User: How does a helical minibinder grip a site where greasy strand side chains lie among acidic ones? It has to cover the hydrocarbon without leaving charges stranded. The target is the bifunctional adenosylcobalamin biosynthesis protein.

Target sequence: MTAFVSGGARSGKSAVAERLTLAWQQRRGGPRFYLATATASDSEMAARIERHRRERASGWTTREVPLALGKALAEVPAGATVLLDCLTLWASRALYEAGFDEEEGCAELAELLLDAGKRQIALVVVSNDLNEDLPPRDAETWRYLAFLQRLHRQLAMEADRVVEVVAGMAIEWKTDEEPAP

Starting binder: SKLVRKFKRIARKHFNAFLEGKFSNESAVNVIVTIVKRFALANGVPTGEVVKKAEKVLRKALKKYHKAGGGSKDGLDIDKLLAEFLEIVAEAQ

Structure prediction before any mutation:
Amino acid sequence: MTAFVSGGARSGKSAVAERLTLAWQQRRGGPRFYLATATASDSEMAARIERHRRERASGWTTREVPLALGKALAEVPAGATVLLDCLTLWASRALYEAGFDEEEGCAELAELLLDAGKRQIALVVVSNDLNEDLPPRDAETWRYLAFLQRLHRQLAMEADRVVEVVAGMAIEWKTDEEPAP
Amino acid sequence: SKLVRKFKRIARKHFNAFLEGKFSNESAVNVIVTIVKRFALANGVPTGEVVKKAEKVLRKALKKYHKAGGGSKDGLDIDKLLAEFLEIVAEAQ
């Protein structure tokens, strides 16, 4: 079971994603993990990571997202519930630190989703709404945004829930409830 | 169509959340206009004028709602607003 949670900066998307992860874990049982794309350049991300580590009594186990995203769940047991925060920063690292091309990066996301499905891991993926920005002026920024848009399209297609957070409010574009005929 | 039913369901849910006091006027405008924008995109319609017209319609309705006292789930004509949003998107095609 996979959820894709997106929103702008300061939209409240992390809080919505945390609440969804907690709700899923409470229904399913099992352990709860926070996978962070830690970088020294993002003070808000660093603060969230530190908070999750200090709140170990709250039932969160914190891990770092590897550059090889397809292996992000290697130390996560089957049946766990996982919050991955965030895809936006991983996508930047994939292109500019790991040297993946866009196809290799999309394959890493595909491997992550496949592993989660095979091992019955509930996965909540957080990302920024960068596709609402004005078109970029340079080729490298355009390449990154195009790559991120591909990843978002794949997540929106494969996820059971798709949520966009606007002004602290969740817009549920796709829900895990199926109406009866 | 399936897109129209999905749009109405999602928009009505968030209008009801606003009427229950769950967010401010400005948050309601942002959320509802975002829903209309996504509906326009799904229909292949340019969003610029749609967003402007939808915001104007919505702000007018909210002003009237608050002038009449507010605080009732039936005080805002959601069905009329949804029909106006559908018309705005249809006219932009």

Expert: All the structures and binding effects discussed here are predictions, and none is a measurement. In the starting model, binder V31, T34 and I35 on helix 2 together cover target V166, M169, I171 and W173. Binder R38 lies against that tryptophan and forms salt bridges with target E132 and E164.

From binder helix 1, I10 meets target W173 and H14 meets target I171, while K6 and H14 hydrogen-bond to the target backbone at W173 and A170, respectively. Binder F23, in a loop, rests on target M169. This design is the first reference, and any variant that ranks higher takes over that role.

User: What does the first trial, R38Y on helix 2, do?

Expert: Predicted affinity decreases sharply. Tyrosine could in principle lie against target W173, but it has no positive charge to offer target E132 and E164. The variant has no reliable modelled pose, so blaming the salt bridges is an inference.

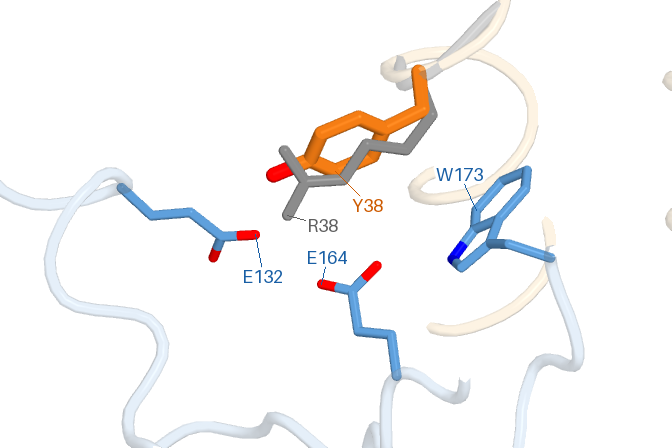
R38Y is overlaid on the earlier design's pose, with the old side chain in gray, the new one in orange, and target E132, E164 and W173 in blue. Here and below, any dashes link polar atoms that lie close in one sampled model; only those that persist from model to model count as bonds in the text.

User: And F23Q, in the loop?

Expert: This variant ranks higher and becomes the reference. Glutamine rests against target M169 just as phenylalanine does, so the contacts leave the gain unexplained. A polar side chain may simply suit a partly exposed loop better.

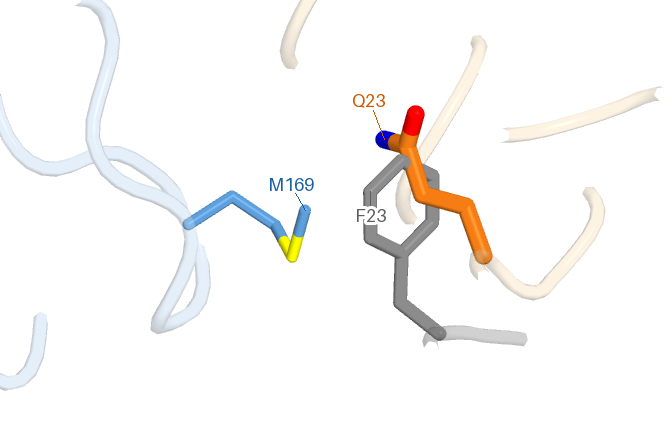
F23Q is shown beside target M169.

User: With Q23 in place, how does R38H fare?

Expert: It ranks far lower. In this reference, the arginine pairs with target D129 and E164 and leans on target W173. Histidine is shorter and mostly neutral, so it probably cannot sustain those pairings, though the model gives no dependable placement to inspect.

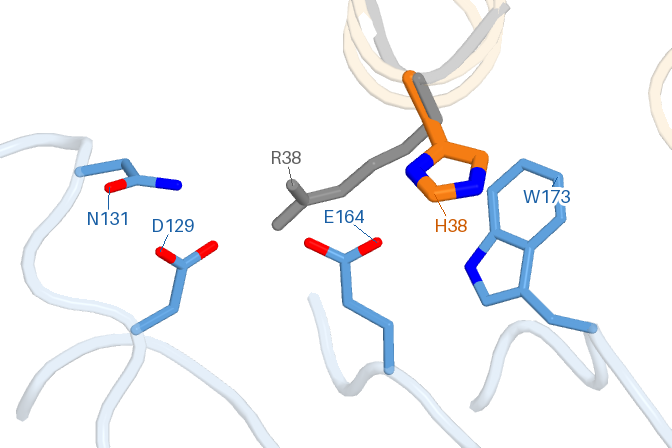
R38H is overlaid on the earlier pose near target D129, N131, E164 and W173.

User: What about S27D, early in helix 2?

Expert: Predicted affinity is about unchanged, and serine stays. It only grazes target A167 and M169, and aspartate keeps the faint contact with A167 alone. Little seems to depend on this side chain.

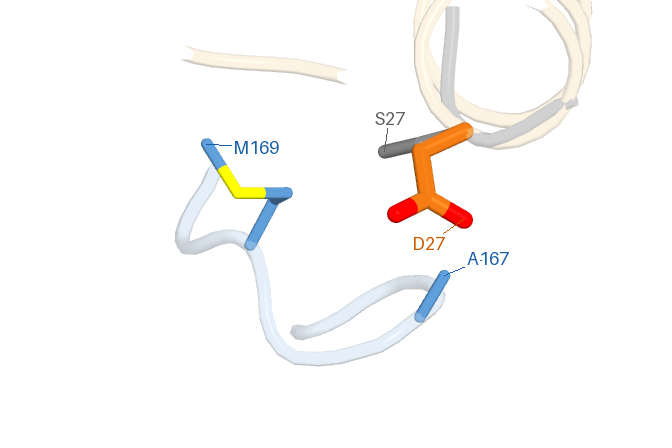
S27D appears with target A167 and M169.

User: How does T34Y, further along that helix, compare?

Expert: The mutation is predicted to be very harmful. Threonine fits against target V166 and I171, whereas the tyrosine variant cannot be placed with confidence. A likely reason is that the large ring lacks room where the helix lies close to the target's strands.

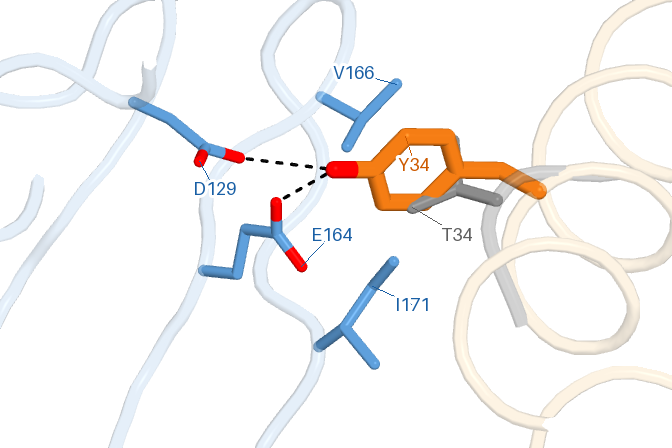
T34Y is drawn with target D129, E164, V166 and I171.

User: What happens with L41Q, toward the end of helix 2?

Expert: Predicted affinity increases, so the reference now carries F23Q and L41Q. Neither leucine nor glutamine makes a lasting contact with the target, which leaves no direct explanation. Replacing an exposed greasy side chain with a polar, helix-friendly one might benefit the binder itself.

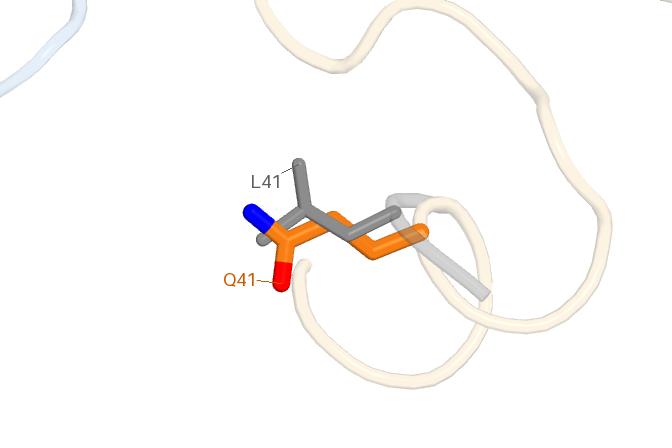
L41Q is shown with no target residue close enough to draw.

User: And the helix 2 mutation I35T?

Expert: It brings a large decrease in predicted affinity. Isoleucine nestles against target I171 and W173, and with threonine no trustworthy pose emerges. Both residues branch at the beta carbon, but threonine is smaller and carries a hydroxyl, which presumably makes it a poor cover for this hydrophobic patch.

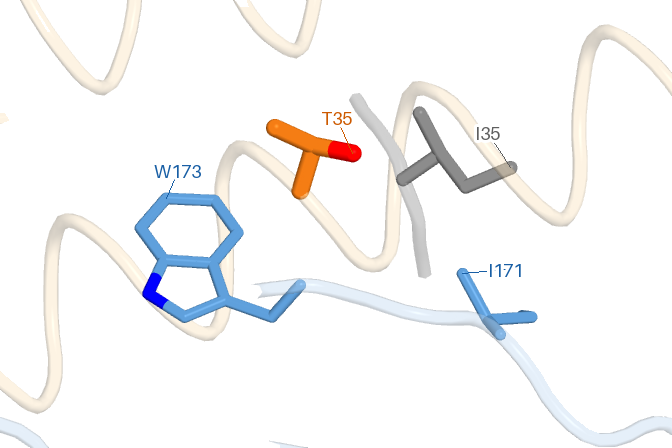
I35T is shown next to target I171 and W173.

User: Where does R38I rank?

Expert: Far lower than the reference, and its bound arrangement is uncertain. Isoleucine offers hydrocarbon that might suit target W173, but nothing to replace arginine's salt bridges to target D129 and E164. Hydrophobicity alone appears insufficient here.

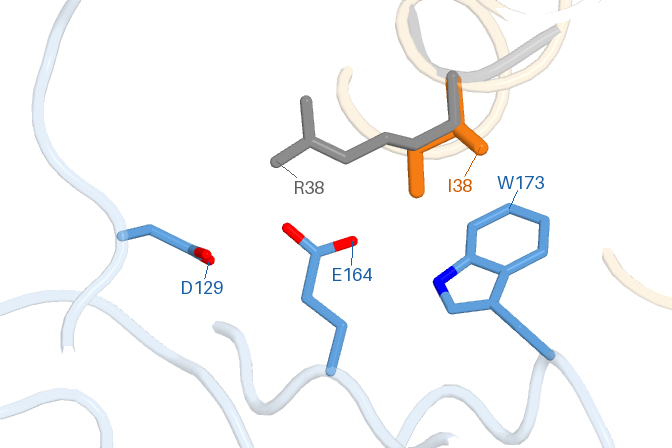
R38I is superimposed on the earlier pose with target D129, E164 and W173.

User: What does the I35P trial show?

Expert: Proline is predicted to be severely harmful, and the model settles on no convincing complex. The mutation removes the isoleucine that covers target I171 and W173. Proline also lacks the backbone NH needed for a helical hydrogen bond, so it may distort helix 2 as well.

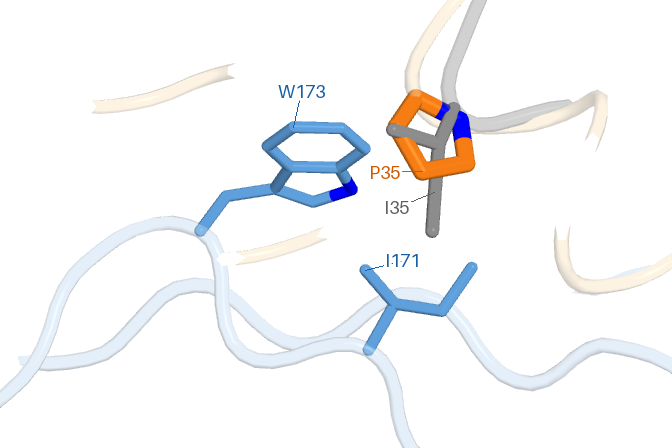
I35P is laid onto the earlier pose beside target I171 and W173.

User: Suppose N25D and N30K are made together on helix 2?

Expert: The pair is predicted to be helpful, and both join F23Q and L41Q in the reference. Binder position 25 has no persistent target contact before or after, and position 30 only brushes target V166 and A167 in either form, so contacts do not account for the gain. Aspartate may stabilize the start of the helix, and lysine may complement the acidic site, but this trial cannot assign credit to either.

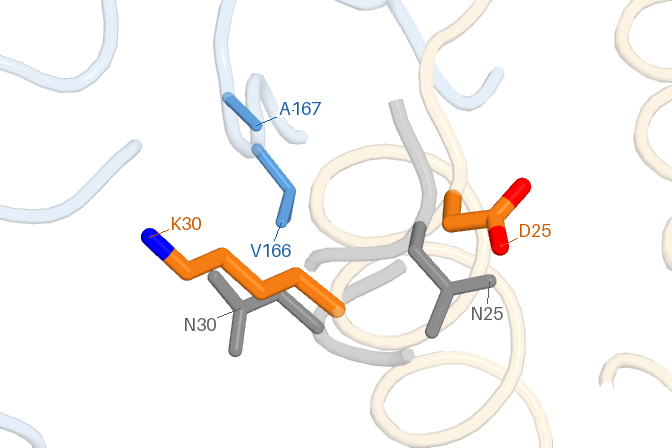
The N25D and N30K variant is shown with target V166 and A167.

User: On that background, what is the effect of R38V?

Expert: Predicted affinity decreases steeply. Valine still touches target W173, but the salt bridges to target D129 and E164 are gone. Keeping a contact with the tryptophan does not rescue the design, which suggests that arginine's charge and reach are what matter.

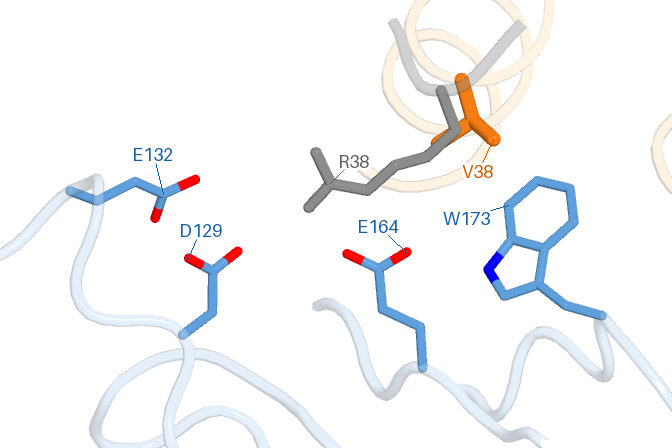
R38V appears with target D129, E132, E164 and W173.

User: How about K6W, on helix 1?

Expert: It ranks lower, so lysine stays. Lysine lies along target W173 and hydrogen-bonds to its backbone. The new tryptophan touches target W173, A180 and P181 but loses that bond. The added contacts are at the target's probably mobile chain end, and may be worth less than a well-placed hydrogen bond.

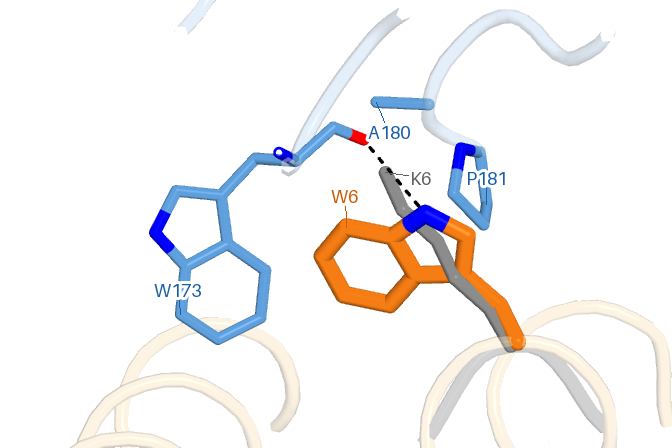
K6W is drawn with target W173, A180 and P181.

User: What does S27A do?

Expert: It is predicted to be harmless, with no clear gain, and is not carried forward. Alanine keeps serine's glancing contact with target A167 and drops the one with target M169. The hydroxyl appears dispensable.

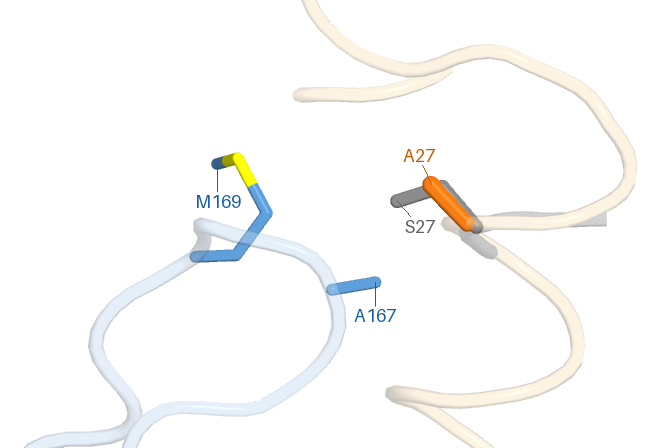
S27A is shown near target A167 and M169.

User: And S27D, now that the binder has Q41, D25 and K30?

Expert: It ranks about level with the reference, which is retained. Where serine skims target A167 and M169, aspartate now sits more firmly on A167 alone. Elsewhere, a salt bridge between binder R9 and target E178 disappears. These changes may offset each other, or both may be minor.

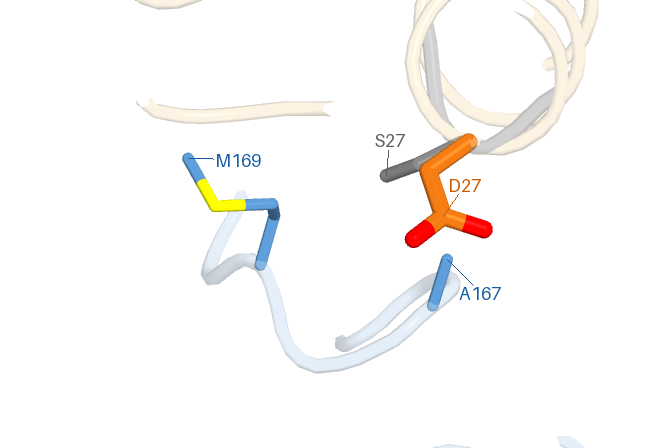
S27D is shown on this background with target A167 and M169.

User: What comes of reversing a loop charge with K22E?

Expert: Predicted affinity holds roughly steady, and the reference keeps K22. Lysine has only a marginal contact with target M169, and glutamate has no consistent one. This position is probably too peripheral for its charge to count for much.

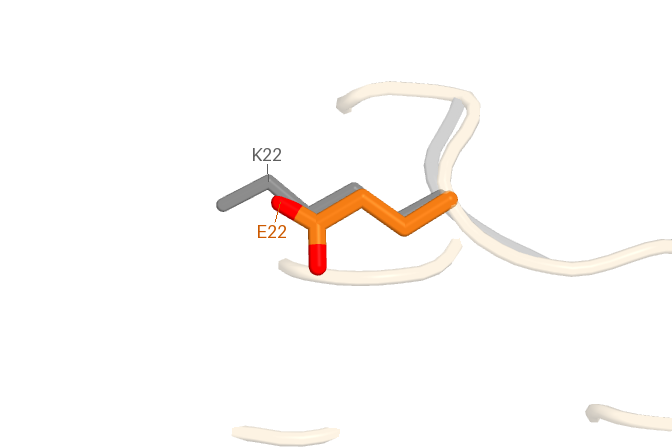
K22E is pictured with no target residue near enough to include.

User: How does S27N turn out?

Expert: The ranking hardly moves, so serine remains. Asparagine settles against target A167 in place of serine's light contacts with target A167 and M169. Binder R9 loses its bridge to target E178, and binder T34 loses contact with target I171, yet the model seems to tolerate these shifts.

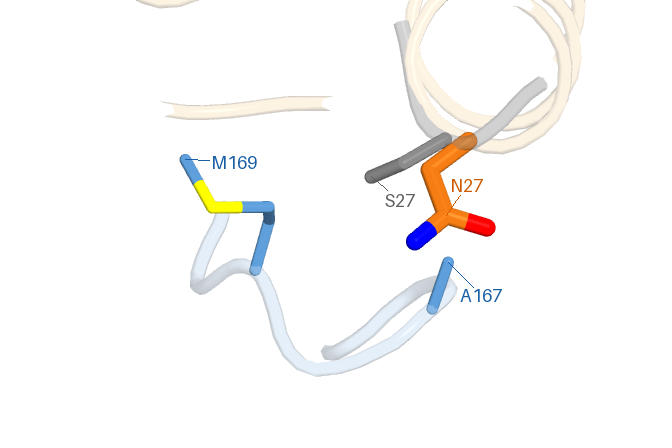
S27N appears beside target A167 and M169.

User: And R9Y, on helix 1?

Expert: The mutation is predicted to be neutral and is not kept. It trades a salt bridge with target E178 for a contact with target A180. Both lie in the target's tail, where an exposed charge pair may contribute little.

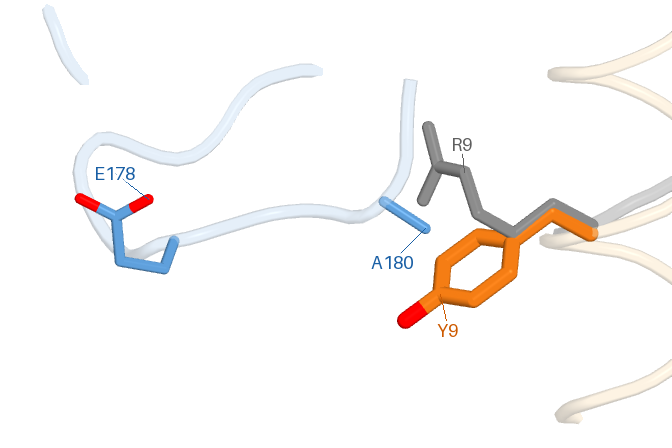
R9Y is drawn with target E178 and A180.

User: Which design ranks highest overall?

Expert: The one carrying F23Q, N25D, N30K and L41Q. Its predicted affinity is far higher than that of the starting binder, and its interface is modelled with confidence.

Final binder: SKLVRKFKRIARKHFNAFLEGKQSDESAVKVIVTIVKRFAQANGVPTGEVVKKAEKVLRKALKKYHKAGGGSKDGLDIDKLLAEFLEIVAEAQ

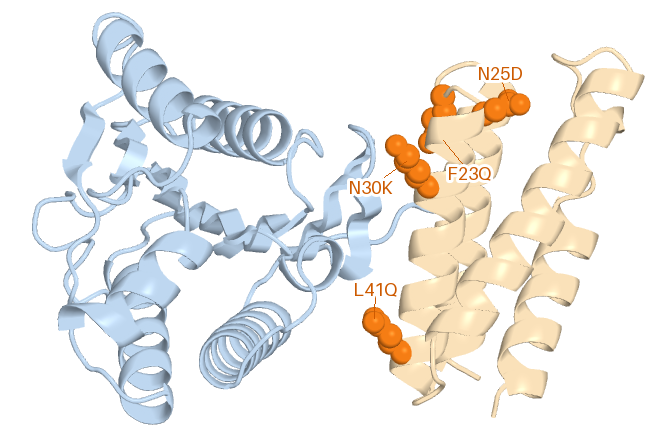
The whole final complex is shown with the target in pale blue, the binder in pale orange, and side chains that differ from the start as orange spheres.

User: So what does this target want from a binder?

Expert: The predictions favor a snug, largely hydrophobic helix face over target V166, M169, I171 and W173, supplied by binder V31, a compact T34 and a bulky aliphatic I35. Binder I10 and H14 extend that cover, although they, like V31, are never varied. Alongside it, the predictions strongly favor arginine at binder position 38, which reaches target D129 and E164 while lying on W173. Lysine is preferred to tryptophan at binder position 6, probably for its hydrogen bond to the target backbone. Binder K37 also pairs with target E132 in the final model, but no trial tests its contribution.

Around the rim, the predictions favor polar residues: glutamine at binder positions 23 and 41, and D25 together with K30. Binder positions 9, 22 and 27 tolerate the substitutions tried. The changes to avoid are a large ring at binder position 34, a small polar residue or proline at 35, and trading the long, positively charged side chain at 38 for a neutral one.